# Side-chain swaps in a minibinder against a HEPN domain-containing protein

Target, a HEPN domain-containing protein or one domain of it: MREASWKDCLEKNSSMRISPDIERAKSLIETSEERISIVGEIDERNANFIFEDYYSSLLEILHALVLLNGYKVTNHICLGYYLRDILKREDLFIIFDDLRYKRNSLTYYGRRMDFGTAMESIEKSKMLIREVKKFVDIALRRKS

Starting minibinder, 82 residues: GPEPTPEEIEEFDYAMDTMEDLLKELAWEYKAAKGDPAKIEALRQRLRAAIAALTPKQQKVAYRLVKKATVSSGVNLVGLLQ

The predicted pose of the binder on its target:
């Protein structure tokens, strides 16, 4: 049975307690920002691939957050459970899980979204990155 | 052949998500290794073992993910498989 909660993630070692890793987290934040800073004009041809880039940036910010709080996570869904169960942001979890489904369909099976859906998914990824960054900023201030 | 069941899709996606997270970790550790041959060999063995544990269908996707991670990270993860 796959994980259904953050508690399951810890019990099955898909999430593991570690010493907070500030150096790794800062590197991930920098990588995330660099990835999206080079995104150019979005059109029908590239929107799905740009969505993959934004999803990758979102994952990097989420990994940075849990590293700052003393966890290492080995699967995307457990990052979602952190949002829901620890941060108490089920609204963000629902969006993340939908984005994860769409990204997996695209990346693993080559199933492209239509342009409108791709653009919506990009905008939702941007919003999630902004929201998660608020928690990252709090965690960084506590480490300084 | 027949359409994959929801459980088969879930297992496939989980394995590929796990592979992607491993590749991000390996890219970080490769940079931190600063060319130390023993550390790089350990990374090679971890990647090879992870891919060997996958089904042939999963391996095809995993090789694409290794290539993608190499480009995106600037670290020669493809070289770990050669």
């Amino acid at each position: 049975m796959r994980e259904a909660s953050w508690k399951d993630c810890l019990e099955k070692n898909s999430s593991m307690r570690i010493s907070p890793d500030i150096e790794r987290a800062k590197s991930l934040i920098e990588t995330s920002e660099e990835r999206i800073s080079i995104v150019g004009e979005i059109d029908e041809r590239n929107a799905n691939f740009i969505f993959e880039d934004y999803y990758s940036s979102l994952l990097e910010i989420l990994h940075a957050l849990v590293l700052l709080n003393g966890y290492k996570v080995t699967n995307h869904i457990c990052l979602g459970y952190y949002l829901r169960d620890i941060l108490k942001r089920e609204d963000l979890f629902i969006i993340f899980d939908d984005l994860r489904y769409k990204r997996n369909s695209l990346t693993y099976y080559g199933r492209r979204m239509d342009f409108g859906t791709a653009m919506e998914s990009i905008e939702k990824s941007k919003m999630l990155i902004r929201e998660v960054k608020k928690f990252v900023d709090i965690a960084l201030r506590r480490k300084s | 052949g027949p359409e994959p069941t929801p459980e088969e899709i879930e297992e496939f996606d989980y394995a590929m998500d796990t592979m992607e997270d491993l590749l991000k970790e390996l890219a970080w550790e490769y940079k931190a290794a600063k060319g130390d041959p023993a550390k790089i060999e350990a990374l090679r063995q971890r990647l090879r073992a992870a891919i060997a544990a996958l089904t042939p269908k999963q391996q095809k996707v995993a090789y694409r993910l290794v290539k993608k991670a190499t480009v995106s990270s600037g670290v020669n993860l493809v070289g770990l498989l050669q």

The site combines target helices carrying Arg24, Arg100, Tyr108 and Tyr109 with the Lys72–Ile77 segment and the amino terminus. Binder helix 1 supplies most contacts, with help from helix 3. All structures and binding effects here are computed rather than measured, so they may be mistaken.

Each round compares one swap in the binder with the parent, the best design so far.

## 1. Position 9

Q: What does p.Ile9Val do in helix 1?

A: It is predicted to be tolerated, and the parent stays. Valine, a carbon smaller, still rests against target Tyr109. Binder Arg64 adds a hydrogen bond to the target's Tyr108 backbone, without evident benefit.

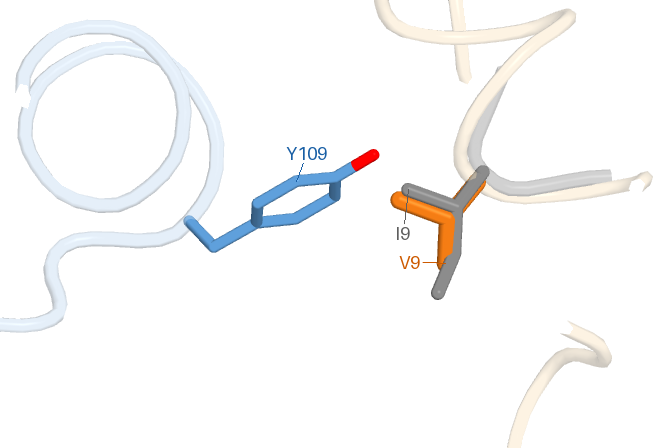
The p.Ile9Val swap beside target Tyr109, with the old side chain gray, the new one orange and the target blue. Dashes in these pictures mark polar contacts in a single prediction; only those that persist from model to model count as bonds in the text.

## 2. Position 14

Q: How does p.Tyr14Glu fare in helix 1?

A: The swap is predicted to be damaging and is dropped. Tyrosine lies against target Arg2, Glu3 and Asn75 and hydrogen-bonds to Glu3 and Ser14, whereas glutamate only grazes Asn75. Binder Glu11 and Thr18 also lose their links to target Arg2 and Asn75, respectively. Removing the ring and placing an acid near Glu3 may both hurt.

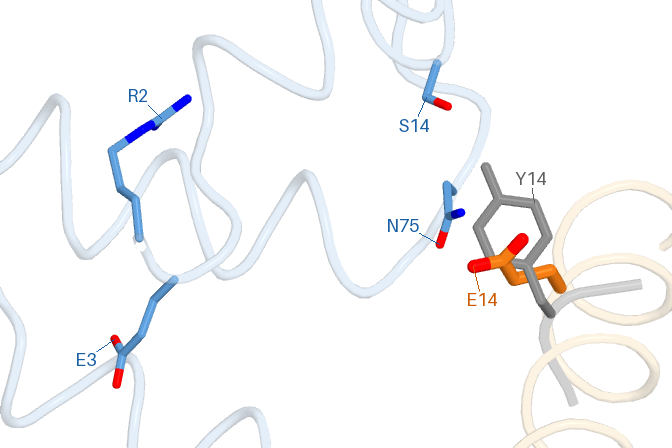
The p.Tyr14Glu swap with target Arg2, Glu3, Ser14 and Asn75.

## 3. Position 25

Q: What follows from shortening a helix 1 acid with p.Glu25Asp?

A: This is predicted to be advantageous, and Asp25 joins the parent. Glutamate forms a salt bridge with target Lys72; aspartate keeps it and also pairs with target Arg24. The shorter chain probably places its charge better between these basic residues.

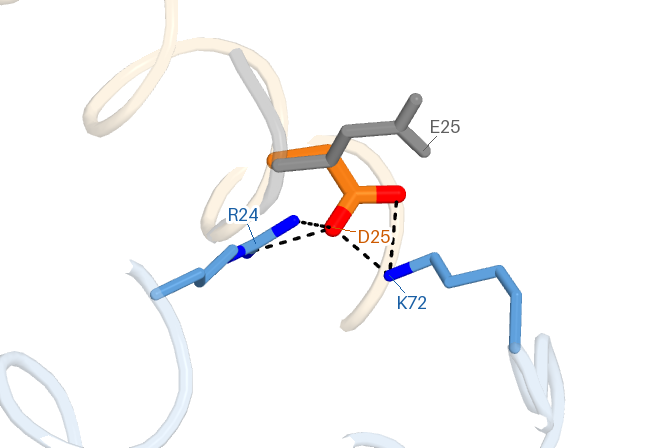
The p.Glu25Asp swap with target Arg24 and Lys72.

## 4. Position 21

Q: What happens when p.Asp21Ser removes a charge from helix 1?

A: The prediction is a tolerated swap, leaving the parent unchanged. Aspartate hydrogen-bonds to target His63, His76 and the Asn75 backbone and touches Thr74. Serine keeps the Thr74 contact and bonds to that residue's backbone instead, while binder Asp17 loses its bond to target His76. The original polar network appears replaceable.

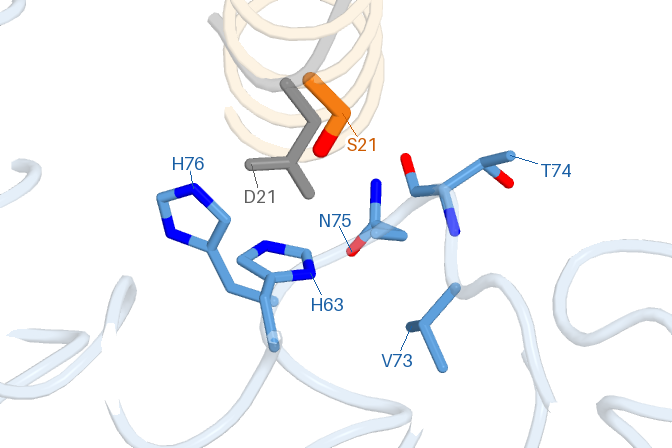
The p.Asp21Ser swap with target His63, Thr74, Asn75 and His76.

## 5. Position 14

Q: How does a positive charge fare, with p.Tyr14Arg?

A: It is predicted to be severely damaging and is discarded. Arginine forms a salt bridge with target Glu3, bonds to the Met1 backbone and touches Asn75, but gives up Arg2 and Ser14. Binder Glu11, Asp17 and Thr18 lose their respective links to target Arg2, Asn104 and Asn75. Charge pairing apparently cannot replace the ring.

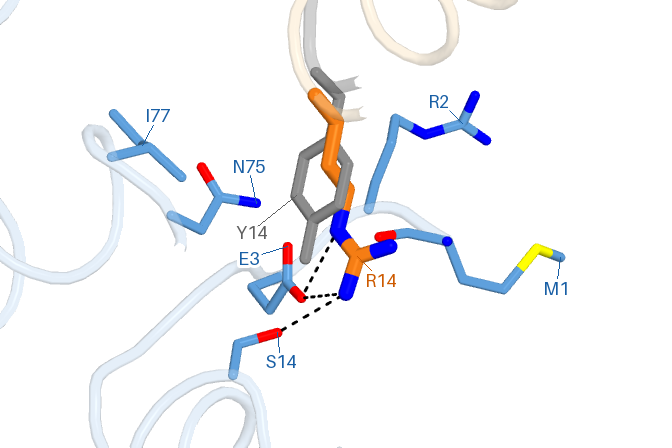
The p.Tyr14Arg swap with target Met1, Arg2, Glu3, Ser14 and Asn75.

## 6. Position 14

Q: What does p.Tyr14Glu do now that the parent carries Asp25?

A: Severe damage is predicted, so tyrosine stays. Glutamate touches and hydrogen-bonds to target Asn75 but leaves Arg2, Glu3 and Ser14. The same neighboring links vanish as in round 5, although binder Thr18 finds the target's Thr74 backbone. With either charge faring poorly, the missing ring is the likely common cause.

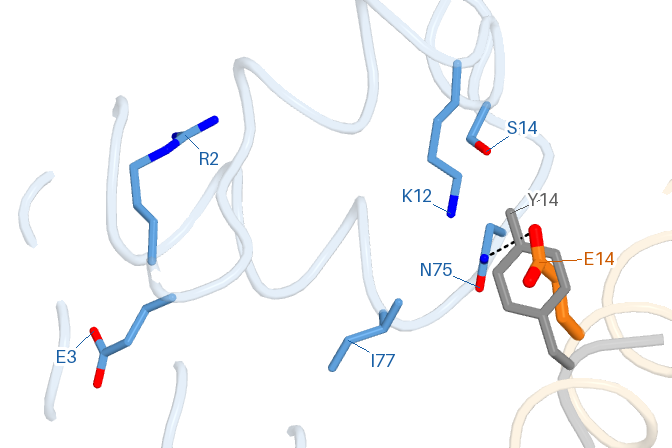
The p.Tyr14Glu swap with target Arg2, Glu3, Ser14, Asn75 and Ile77.

## 7. Position 14

Q: What is the effect of removing only the hydroxyl, with p.Tyr14Phe?

A: This swap is predicted to be tolerated, and the parent stands. Phenylalanine loses the hydrogen bonds to target Glu3 and Ser14, yet still lies against Arg2, Glu3 and Asn75 and also reaches Ile77. Aromatic packing seems to matter more than the hydroxyl.

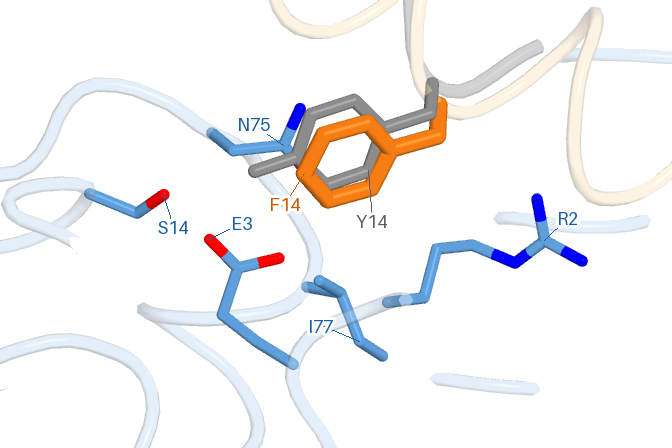
The p.Tyr14Phe swap with target Arg2, Glu3, Ser14, Asn75 and Ile77.

## 8. Position 14

Q: And a larger ring, p.Tyr14Trp?

A: Tryptophan is also predicted to be tolerated, without displacing the parent. It covers target Arg2, Glu3 and Asn75 and hydrogen-bonds to Glu3, though not Ser14. This supports the inference that the patch suits a flat aromatic face.

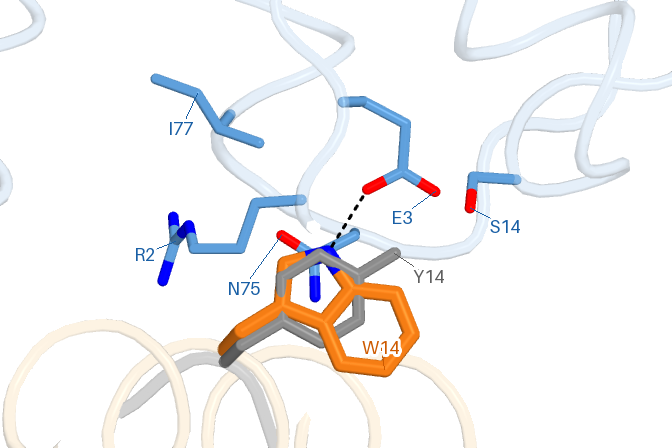
The p.Tyr14Trp swap with target Arg2, Glu3, Ser14, Asn75 and Ile77.

## 9. Position 21

Q: How does a nonpolar side chain fare, with p.Asp21Leu?

A: It is predicted to be tolerated and is not carried forward. Leucine trades aspartate's hydrogen bonds for contact along target Val73, Thr74, Asn75 and His76, while binder Glu20 picks up a bond to target His76. These gains may roughly balance the losses.

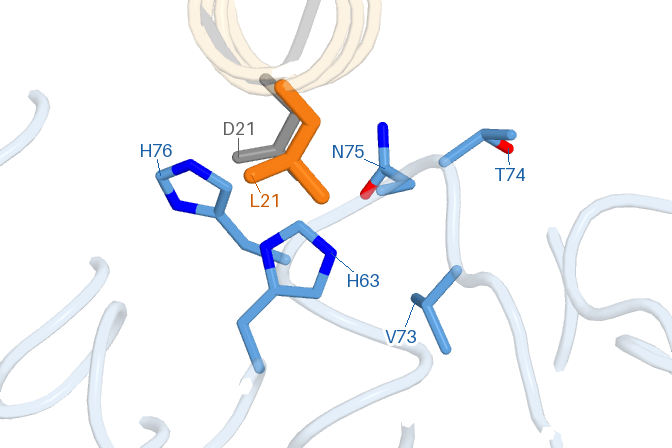
The p.Asp21Leu swap with target His63 and Val73 through His76.

## 10. Position 17

Q: What follows from lengthening a helix 1 acid with p.Asp17Glu?

A: The swap is predicted to be advantageous, and Glu17 enters the parent. Both acids engage target His76, Arg100, Asn104 and Tyr108. Glutamate gives up the Arg103 salt bridge and a hydrogen bond to Tyr108, but bonds to the backbone of His76 instead of its side chain and lies along Asn75 and Arg100. Its extra reach may give a closer fit.

Meanwhile, binder Asp21 exchanges its hydrogen bonds for a salt bridge with target Lys72.

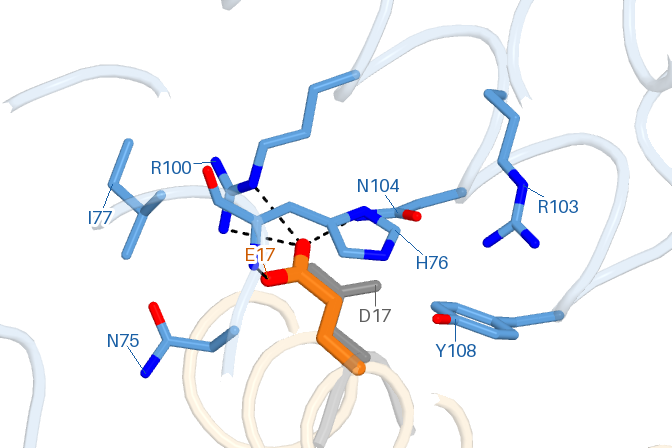
The p.Asp17Glu swap with target Asn75, His76, Arg100, Arg103, Asn104 and Tyr108.

## 11. Position 12

Q: What does p.Phe12Leu do in helix 1?

A: The predicted effect is damaging, so phenylalanine remains. Both side chains touch target Tyr109, and the contacts alone do not explain the difference. Ring-against-ring packing may be something leucine cannot match.

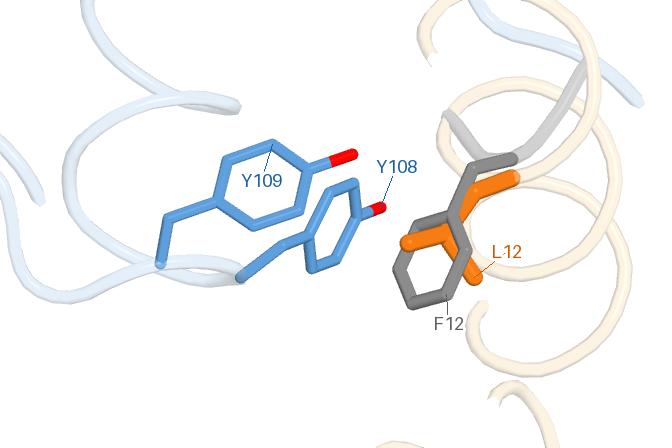
The p.Phe12Leu swap with target Tyr108 and Tyr109.

## 12. Position 64

Q: How does p.Arg64His fare in helix 3?

A: Histidine is predicted to be tolerated, and the parent is retained. Arginine hydrogen-bonds to the backbone of target Thr107 and Tyr108, whereas histidine merely brushes Thr107. A close approach between like charges, binder Lys68 and target Arg103, also disappears, which may offset the loss.

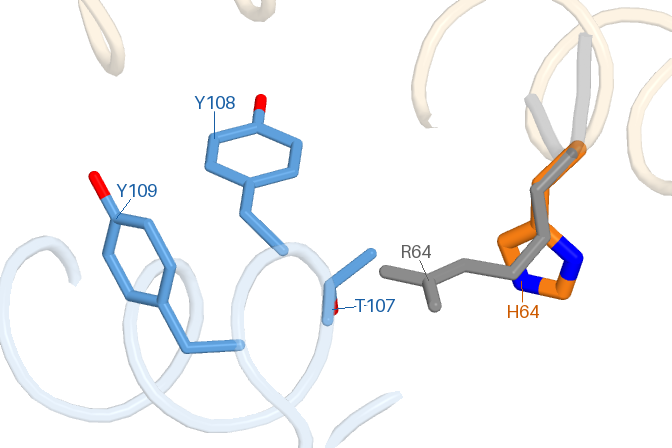
The p.Arg64His swap with target Thr107, Tyr108 and Tyr109.

## 13. Position 16

Q: What happens with p.Met16His in helix 1?

A: It is predicted to be damaging and is set aside. Methionine leans on target Tyr108, while histidine meets Thr107 instead. Binder Asp13 also loses its packing against target Tyr108 and Tyr109, and gains elsewhere do not compensate. A flexible, nonpolar chain probably suits Tyr108 better than a polar ring does.

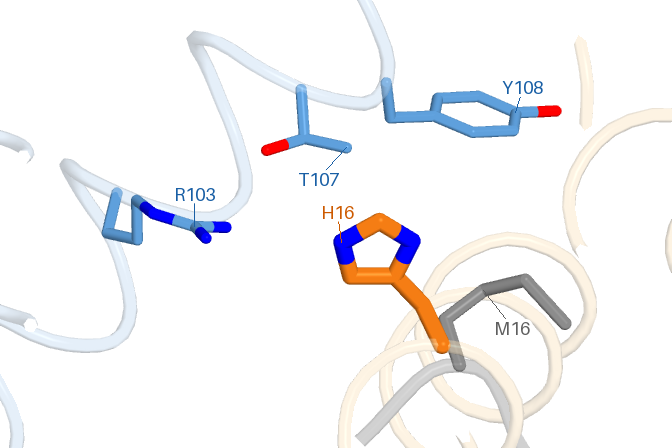
The p.Met16His swap with target Arg103, Thr107 and Tyr108.

## 14. Position 64

Q: What does a nonpolar ring do in helix 3, with p.Arg64Phe?

A: The swap is predicted to be tolerated; the parent keeps arginine. Phenylalanine only skims target Thr107, losing the backbone hydrogen bonds, while binder Lys24 and Trp28 gain contacts with target Arg24 and Glu23, respectively. Together with round 12, this suggests that arginine's bonds are dispensable.

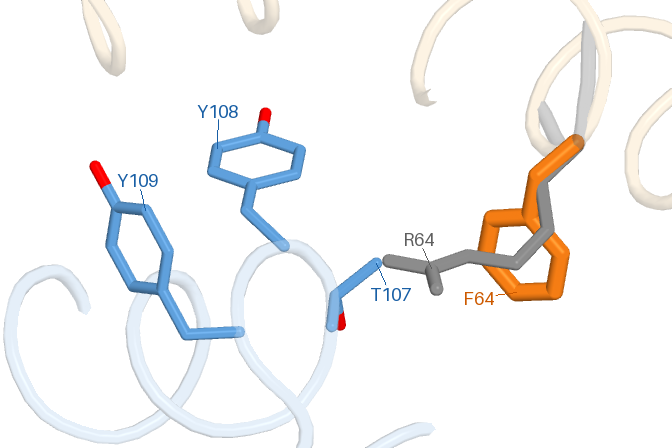
The p.Arg64Phe swap with target Thr107, Tyr108 and Tyr109.

## 15. Position 9

Q: What comes of moving the side-chain branch with p.Ile9Leu?

A: Leucine is predicted to be tolerated and is not adopted. Isoleucine hardly reaches target Tyr109 in this parent, and leucine makes fuller contact. As with valine, the exact shape seems to matter little.

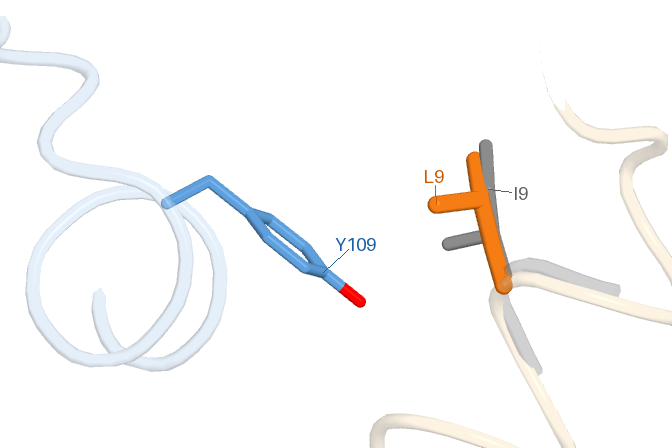
The p.Ile9Leu swap with target Tyr109.

## 16. Position 21

Q: How does p.Asp21Val fare in the parent carrying Glu17?

A: It is predicted to be advantageous, and Val21 is kept. Aspartate here pairs with target Lys72 and touches Thr74; valine instead nestles against His63, Thr74 and Asn75. Binder Glu17 gains a bond to the target's Ile77 backbone but loses packing against Tyr108. Binder Lys24 gains a salt bridge with target Glu60, though it also nears the like-charged Arg35.

A compact nonpolar group may fit well once aspartate's hydrogen bonds are already gone. Serine and leucine were tested alongside Asp17, so their comparison with valine is indirect.

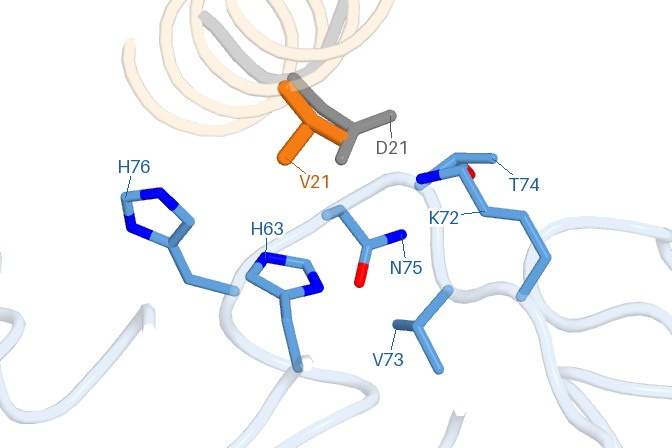
The p.Asp21Val swap with target His63, Lys72, Thr74 and Asn75.

## The resulting design

The best design carries p.Asp17Glu + p.Asp21Val + p.Glu25Asp. The combination is predicted to be strongly advantageous over the start, and its interface is modelled with confidence.

Final sequence: GPEPTPEEIEEFDYAMETMEVLLKDLAWEYKAAKGDPAKIEALRQRLRAAIAALTPKQQKVAYRLVKKATVSSGVNLVGLLQ

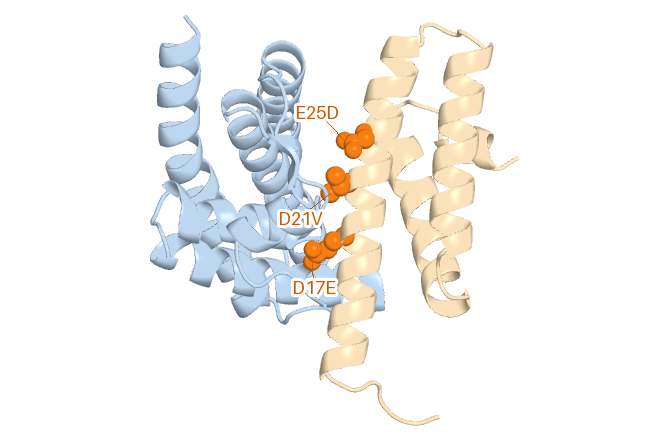
The whole final complex, with the target pale blue, the binder pale orange and the side chains that differ from the start as orange spheres.

## What this target wants

The predictions favor an interface carried by binder helix 1. Position 14 needs an aromatic ring against target Arg2, Glu3 and Asn75. Acid length matters: glutamate is favored at 17, spanning target His76 and Arg100, and aspartate at 25, between target Arg24 and Lys72. Position 21 accepts varied side chains, with valine favored over aspartate alongside Glu17. Binder Phe12 and Met16 suit target Tyr109 and Tyr108, respectively, while positions 9 and 64 tolerate the alternatives tried.

The predictions argue against a charged residue of either sign at 14, leucine at 12 and histidine at 16.